A binder for this site faced a problem of mixed chemistry. The target, a bacterial DUF4352 domain-containing protein, set aromatic side chains beside charged arginines, and next to both ran strands with exposed backbone groups. Oily surface, charge and hydrogen-bonding groups all lay within reach of a single 67-residue minibinder.

Target sequence: MKKALLHATLVLLTGLCSFHSGLYAADDDKQVYTDKEVYLRFIQLTPRQIGSFYEGREFKKAAVDKLMAACYVTVIIKNKSEDFLWVDINQWEFLQKGKKIKQLDNAYWKKQWDEIKLKQAHRSTFGWTLMPAERNLYPQEDVGGRIPIPMQTEPFSVVLNFPTGENKQGKMKSVKIDNVICKQDENN

Starting binder: DEKEAKKKDLEAQLKALQAELAKVQAERKAAKKSGNVSEDQEEALAFDEFIIFQRIQEVRRKLAELQ

All structures and outcomes here were computed, so statements about binding are predictions with no affinity measurement behind them.

At the start, the binder's first helix lay along the target's Trp128 and Arg57. Its second helix crossed the target's strands, near Ile76 and the stretch from Asp142 to Arg146, and also met the target's Phe53. Each mutant was made from the best design so far and compared with it, and every swap was in the binder.

The first mutant changed Glu20 to Gln, a swap predicted to be tolerated. The glutamate had formed a salt bridge with the target's Arg57 and a hydrogen bond with its Thr125. Glutamine gave those up but hydrogen-bonded to Arg57 and still leaned on the target's Trp128, suggesting that the charge was dispensable. With no gain, the starting design stayed.

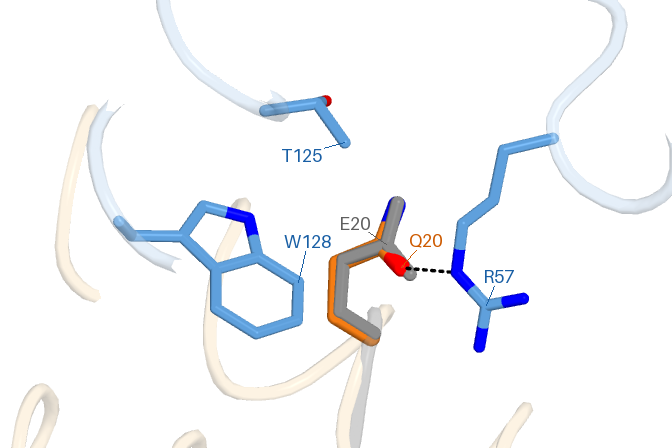
Glu20 to Gln near the target's Arg57, Thr125 and Trp128, with the old binder laid onto the new pose, the old side chain gray, the new one orange and target residues blue. Only one of the repeated predictions is pictured each time, with dashes for its possible hydrogen bonds; the description keeps to bonds found in a majority of the models.

Combining Lys23 to Ser, Gln41 to Arg, Phe50 to Ser and Gln54 to Arg was expected to reduce affinity sharply. This mutant could not be placed reliably on the target, so only the old contacts offered clues. Phe50 had covered the target's Ile76, Gln54 had hydrogen-bonded to its Asp142, and Lys23 had reached the backbone of its Gly56. Losing the ring over a hydrophobic patch was one plausible cost among several.

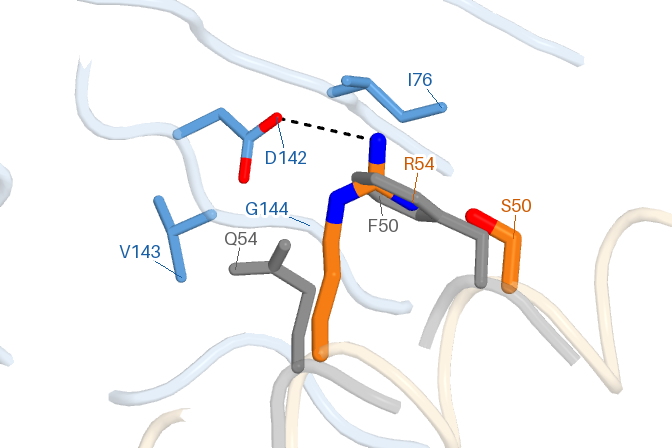
Gln54 to Arg and Phe50 to Ser, with the target's Ile76, Asp142, Val143 and Gly144.

Glu39 to Gln left predicted affinity about where it was. Neither side chain, on the second helix, kept a lasting contact with the target, so removing the charge probably had little to disturb. The swap was not kept.

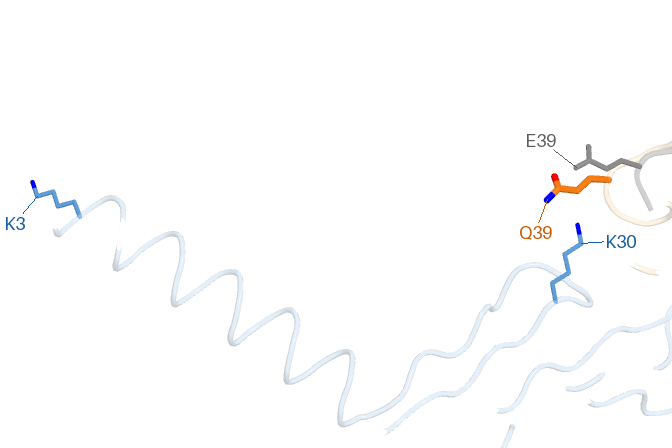
Glu39 to Gln, with the target's Lys3 and Lys30.

Phe47 to Tyr, together with Glu58 to Asp, was also predicted to be tolerated. Tyrosine sat against the target's Ile43, Thr74 and Ile76, as phenylalanine had, and added hydrogen bonds to the backbone of Val75 and Gly145. The shorter acid at 58 still paired with the target's Arg135. The binder shifted position, and the extra bonds brought no net benefit, so the starting design remained.

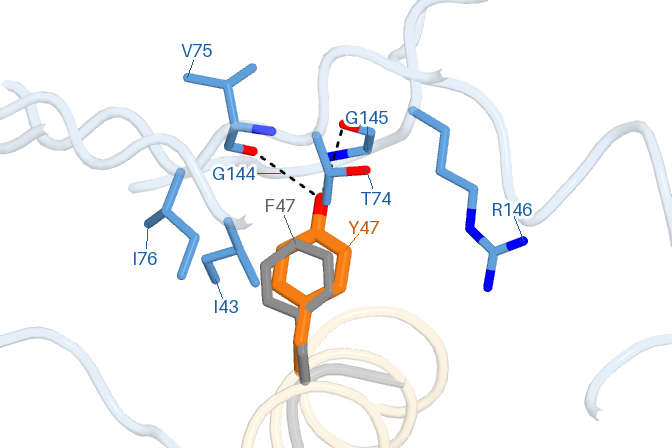
Phe47 to Tyr, with the target's Ile43, Thr74, Val75, Ile76 and Gly144 to Arg146.

On its own, Asp48 to Tyr was expected to enhance affinity. The aspartate, in the second helix, had touched the target's Phe53 and made a salt bridge with its Arg146. Tyrosine gave up that bridge and spread across the target's Phe53, Arg57 and Thr129. A broad ring probably suited this partly aromatic surface better than a small acid, which is costly to strip of water. This became the best design so far.

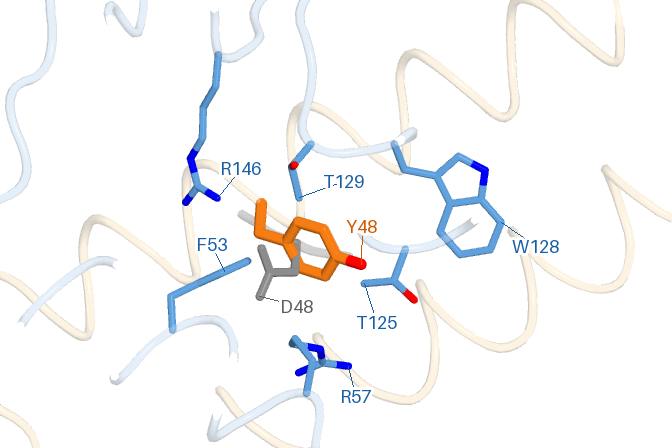
Asp48 to Tyr, with the target's Phe53, Arg57, Thr125, Trp128, Thr129 and Arg146.

The next mutant, Phe47 to Trp with the binder's Phe53 to Lys, was predicted to be advantageous. The old ring at 47 had faced the target's Ile43, Thr74, Ile76, Gly144 and Gly145. The larger indole kept Thr74 and Gly145 and reached the target's Phe53, Thr129 and Arg146. Binder position 53 had no steady partner in either form, which made tryptophan the likelier contributor, though the swaps were never separated. Both were carried forward.

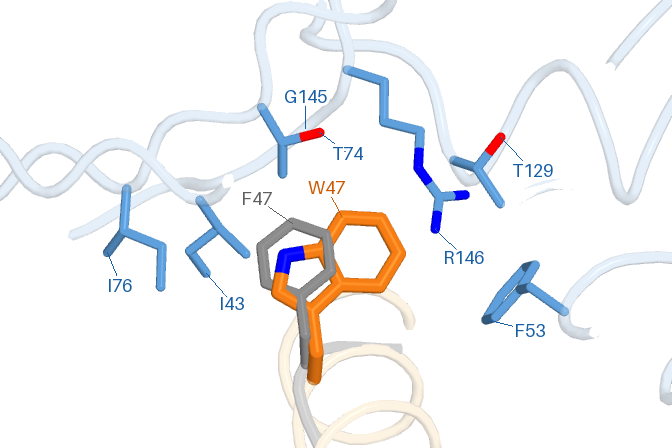
Phe47 to Trp, with the target's Ile43, Phe53, Thr74, Ile76, Thr129, Gly145 and Arg146.

A mutant carrying Ala16 to Gly, Leu17 to Phe, Lys23 to Arg and Glu43 to Met was predicted to be damaging. Glycine only grazed the target's Trp128, where alanine had rested, while Phe17 kept its contact and Arg23 found no partner. Methionine lay against the target's Arg41 but could not replace the glutamate's salt bridges to Arg41 and Lys30. Those losses, or glycine's tendency to loosen a helix, may have contributed. The mutant was dropped.

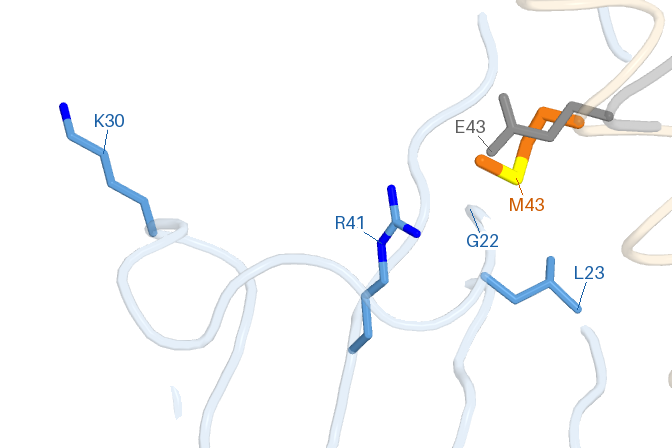
Glu43 to Met, with the target's Gly22, Leu23, Lys30 and Arg41.

A large fall in affinity was expected from Leu17 to Val, Glu43 to Tyr, Tyr48 to His and Gln54 to Glu. Valine still met the target's Trp128, but histidine retained only the target's Phe53 from the tyrosine's footprint. Glu54 lost the hydrogen bond to the target's Asp142, perhaps because the acids repelled each other, and Tyr43 traded salt bridges for packing. The whole binder moved, and no single swap could be blamed.

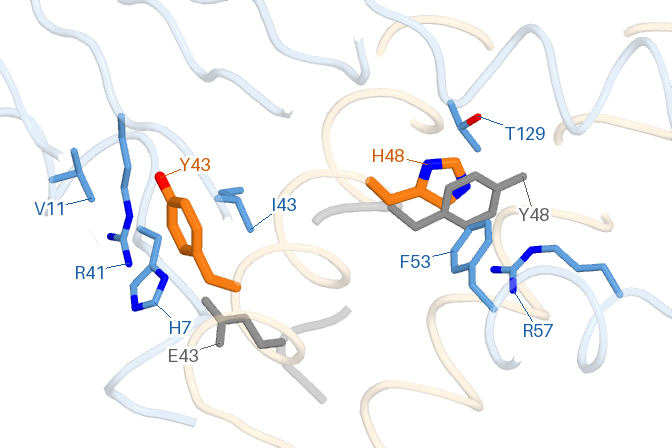
Glu43 to Tyr and Tyr48 to His, with target residues including Arg41, Ile43, Phe53, Arg57 and Thr129.

Lys23 to Ile, Trp47 to Phe, Phe50 to Tyr and Glu58 to Asp were together expected to reduce affinity. Some local changes looked attractive: Tyr50 hydrogen-bonded to the target's Asp142 and the backbone of Val143, and Asp58 paired with its Arg135. However, Ile23 engaged nothing, and the smaller ring at 47 withdrew from the target's Phe53, Thr129 and Arg146. The result fitted a preference for tryptophan without proving it, and the best design so far stood.

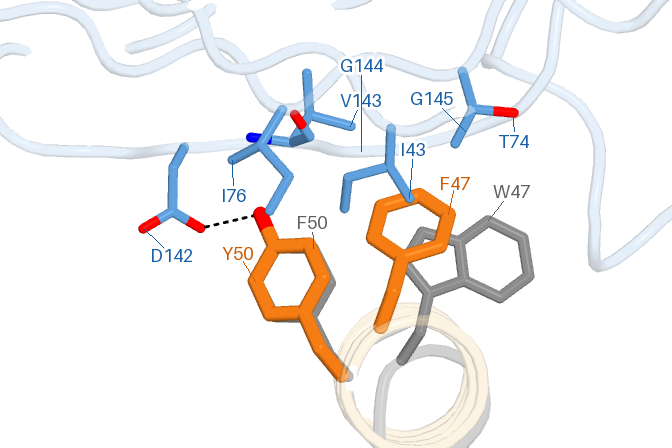
Trp47 to Phe and Phe50 to Tyr, with the target's Ile43, Thr74, Ile76 and Asp142 to Gly145.

The set of Ala16 to Ile, Glu27 to Leu, Tyr48 to Asn and Ile51 to Gly was predicted to be severely damaging. No trustworthy arrangement of the complex emerged. The swaps had removed the acid that paired with the target's Arg57, the ring at 48 and the side chain covering the target's Gly144. Glycine in the middle of the second helix may also have weakened the helix itself.

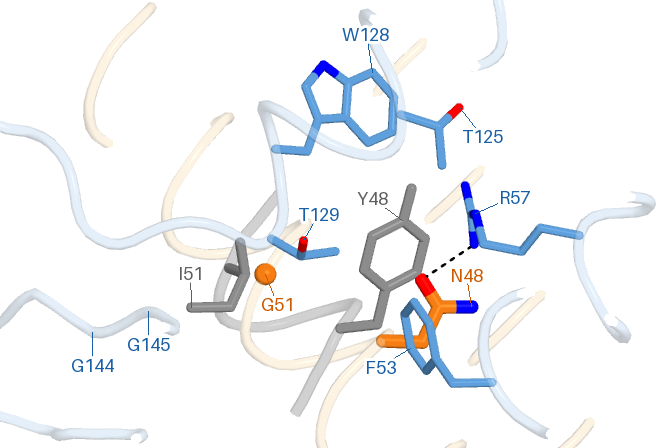
Tyr48 to Asn and Ile51 to Gly, with target residues including Phe53, Arg57, Thr129 and Gly144.

Tyr48 to Glu, with nothing else altered, was expected to reduce affinity greatly. Glutamate touched the target's Phe53 and restored the salt bridge to its Arg146, but lost the ring's contacts with Arg57 and Thr129. Both acids tried here made that bridge, and both ranked below tyrosine in single-swap comparisons. The position seemed to reward aromatic coverage more than charge pairing, and tyrosine stayed.

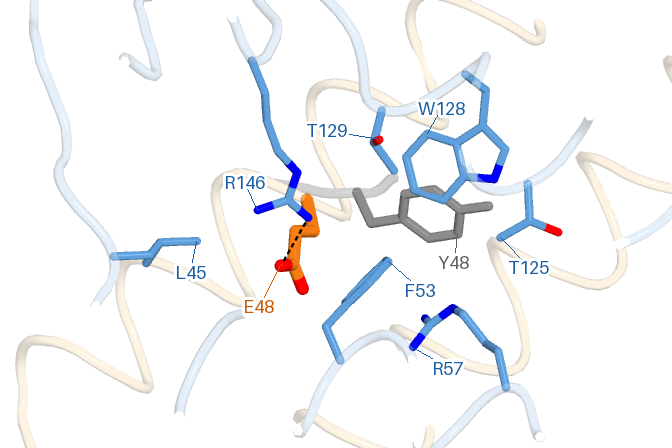
Tyr48 to Glu, with target residues including Phe53, Arg57, Thr129 and Arg146.

No real change was predicted for Val24 to Ile. Neither residue, on the first helix, held a contact with the target, so the added carbon presumably had nothing there to grip. Valine was retained.

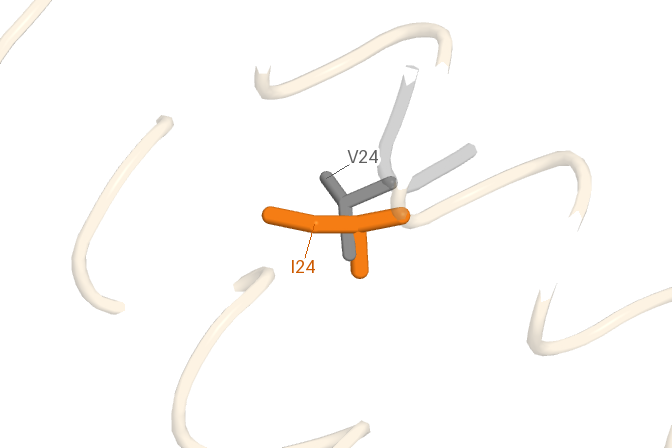
Val24 to Ile, with no target residue close enough to be drawn.

Next came Glu43 to Lys, Ile52 to Trp, Gln57 to Lys and Glu58 to Met, a combination predicted to be damaging. Trp52 extended from the target's Trp128 to its Phe53 and Thr129, and Met58 settled against its Pro132 and Arg135. Meanwhile, charge reversal at 43 erased the salt bridges to the target's Lys30 and Arg41, and Lys57 lost the glutamine's hydrogen bond to the target's Glu141. The new packing apparently could not cover the costs, and the mutant was set aside.

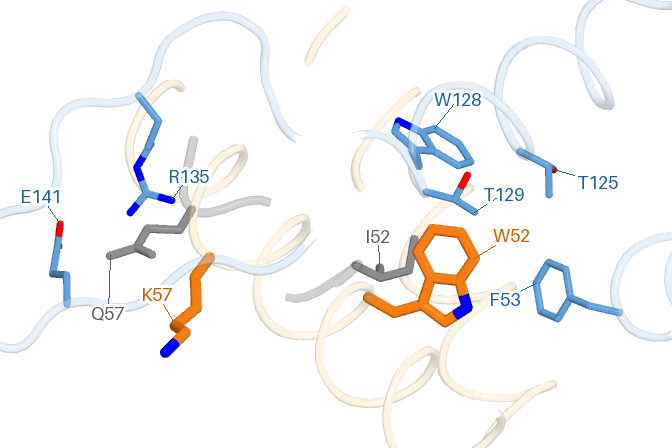
Ile52 to Trp and Gln57 to Lys, with target residues including Phe53, Trp128, Thr129 and Glu141.

Gln13 to Glu, paired with Asp40 to Ser, was predicted to be tolerated. Glu13 gained a hydrogen bond to the target's Trp128, whose indole NH can donate to an acid. Serine lost only the aspartate's faint touch on the target's Gln49. An exposed hydrogen bond competes with water, which may explain why nothing improved. Neither swap was adopted from this mutant.

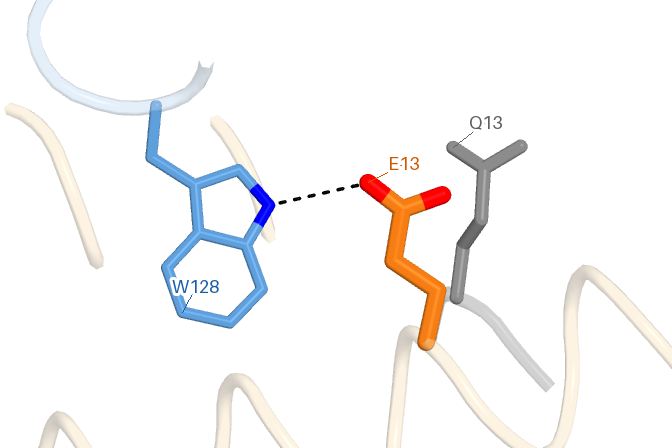
Gln13 to Glu, with the target's Trp128.

Trimming Ile51 to Val had little effect on expected affinity. Both side chains rested on the target's Gly144, where the lack of a side chain lets a binder approach the backbone closely. The smaller branched residue seemed sufficient but offered no advantage, so isoleucine stayed.

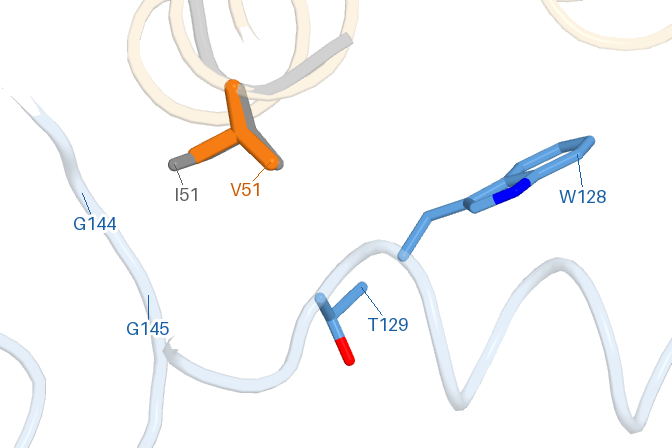
Ile51 to Val, with the target's Trp128, Thr129, Gly144 and Gly145.

Glu43 to Trp and Gln54 to Trp together brought a steep drop in predicted affinity. Trp43 lay across the target's Arg41, Ile43 and Ile76 in place of the old salt bridges. Trp54 met the target's Arg135 but abandoned Asp142 and Val143. The binder shifted, and its Trp47 and Tyr48 each lost part of their footprint. Bulky rings probably fitted poorly where polar partners had been, and the pair was discarded.

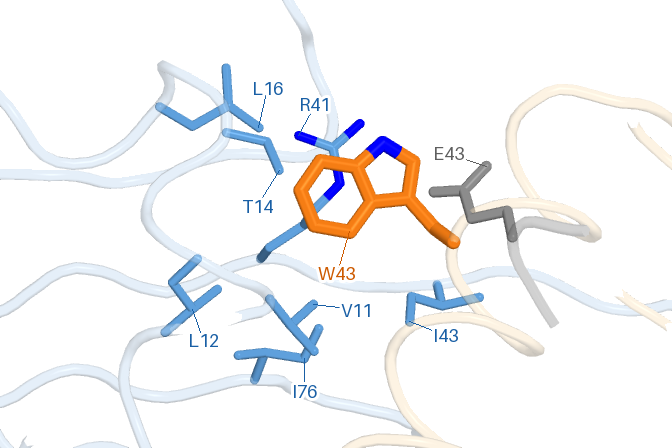
Glu43 to Trp, with target residues including Arg41, Ile43 and Ile76.

When Asp40 to Ser was combined with Ile51 to Val, the pair was predicted to be tolerated. As before, serine had no steady partner and valine still covered the target's Gly144. Changes that had each appeared in a neutral mutant stayed neutral together, leaving the best design so far in place.

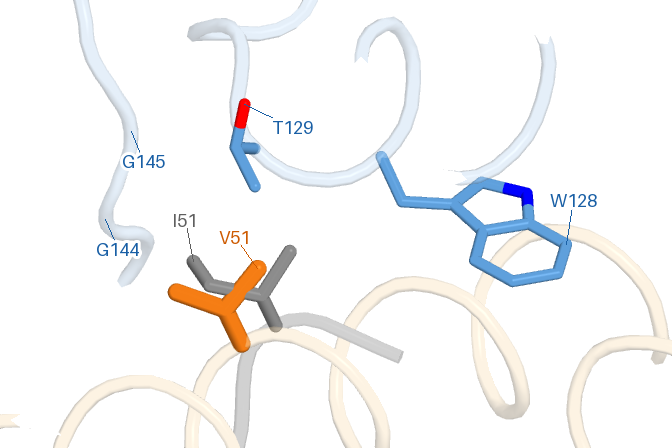
Ile51 to Val in the mutant with Asp40 to Ser, near the target's Trp128, Thr129, Gly144 and Gly145.

Gln13 to Glu, Glu20 to Leu, Lys23 to Gln and Glu58 to Asp were together expected to enhance affinity. Leucine gave up a salt bridge and nestled against the target's Arg57 and Trp128. Lys23 had held a positive charge near that arginine, whereas glutamine hydrogen-bonded to it and to the target's Gly56 backbone. Glu13 engaged the target's Trp128, and Asp58 paired with its Arg135. Since Glu13 and Asp58 had appeared earlier without a gain, positions 20 and 23 were plausible sources, but neither swap was isolated. All four were kept.

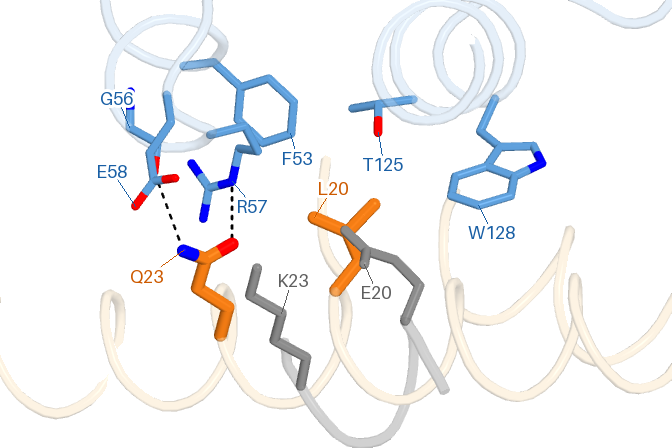
Glu20 to Leu and Lys23 to Gln, with target residues including Gly56, Arg57, Thr125 and Trp128.

That mutant was the best design overall, with a confidently modelled interface and a large predicted advantage over the start. It carried Glu13, Leu20, Gln23, Trp47, Tyr48, Lys53 and Asp58.

Final binder: DEKEAKKKDLEAELKALQALLAQVQAERKAAKKSGNVSEDQEEALAWYEFIIKQRIQDVRRKLAELQ

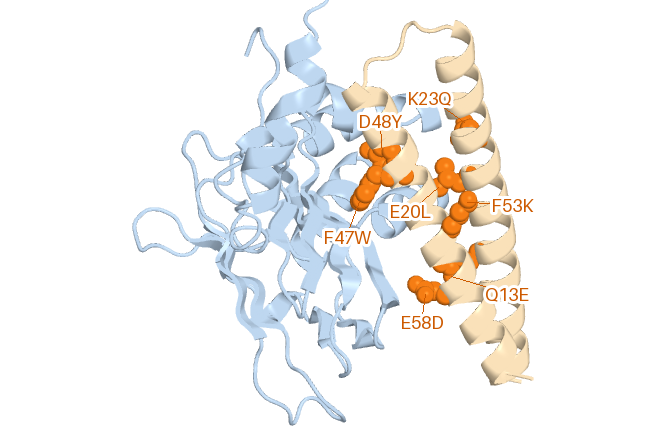
The final complex, with the target pale blue, the binder pale orange and side chains that differ from the start as orange spheres.

For this target, the predictions favored an aromatic center on the binder's second helix. The clearest evidence was for Tyr48, against the target's Phe53 and Thr129. Beside it, the best design placed Trp47 over the target's strands, Phe50 on its Ile76 and a branched hydrophobic residue at 51 on its Gly144. On the first helix, Leu17 and Leu20 covered the target's Trp128, while neutral Gln23 and acidic Glu27 met its Arg57.

Around that center, the favored design kept polar partners. Gln54 and Arg55 hydrogen-bonded to the target's backbone, and the acids at 43 and 58 faced its Arg41 and Arg135. The predictions argued most directly against an acid at 48. Mutants that replaced Glu43 or Gln54, or put glycine into a helix, also fared badly, though always alongside other swaps. Extra hydrogen bonds or bulk did not reliably raise predicted affinity, so the safer choice was to keep the central rings and preserve the polar contacts around them.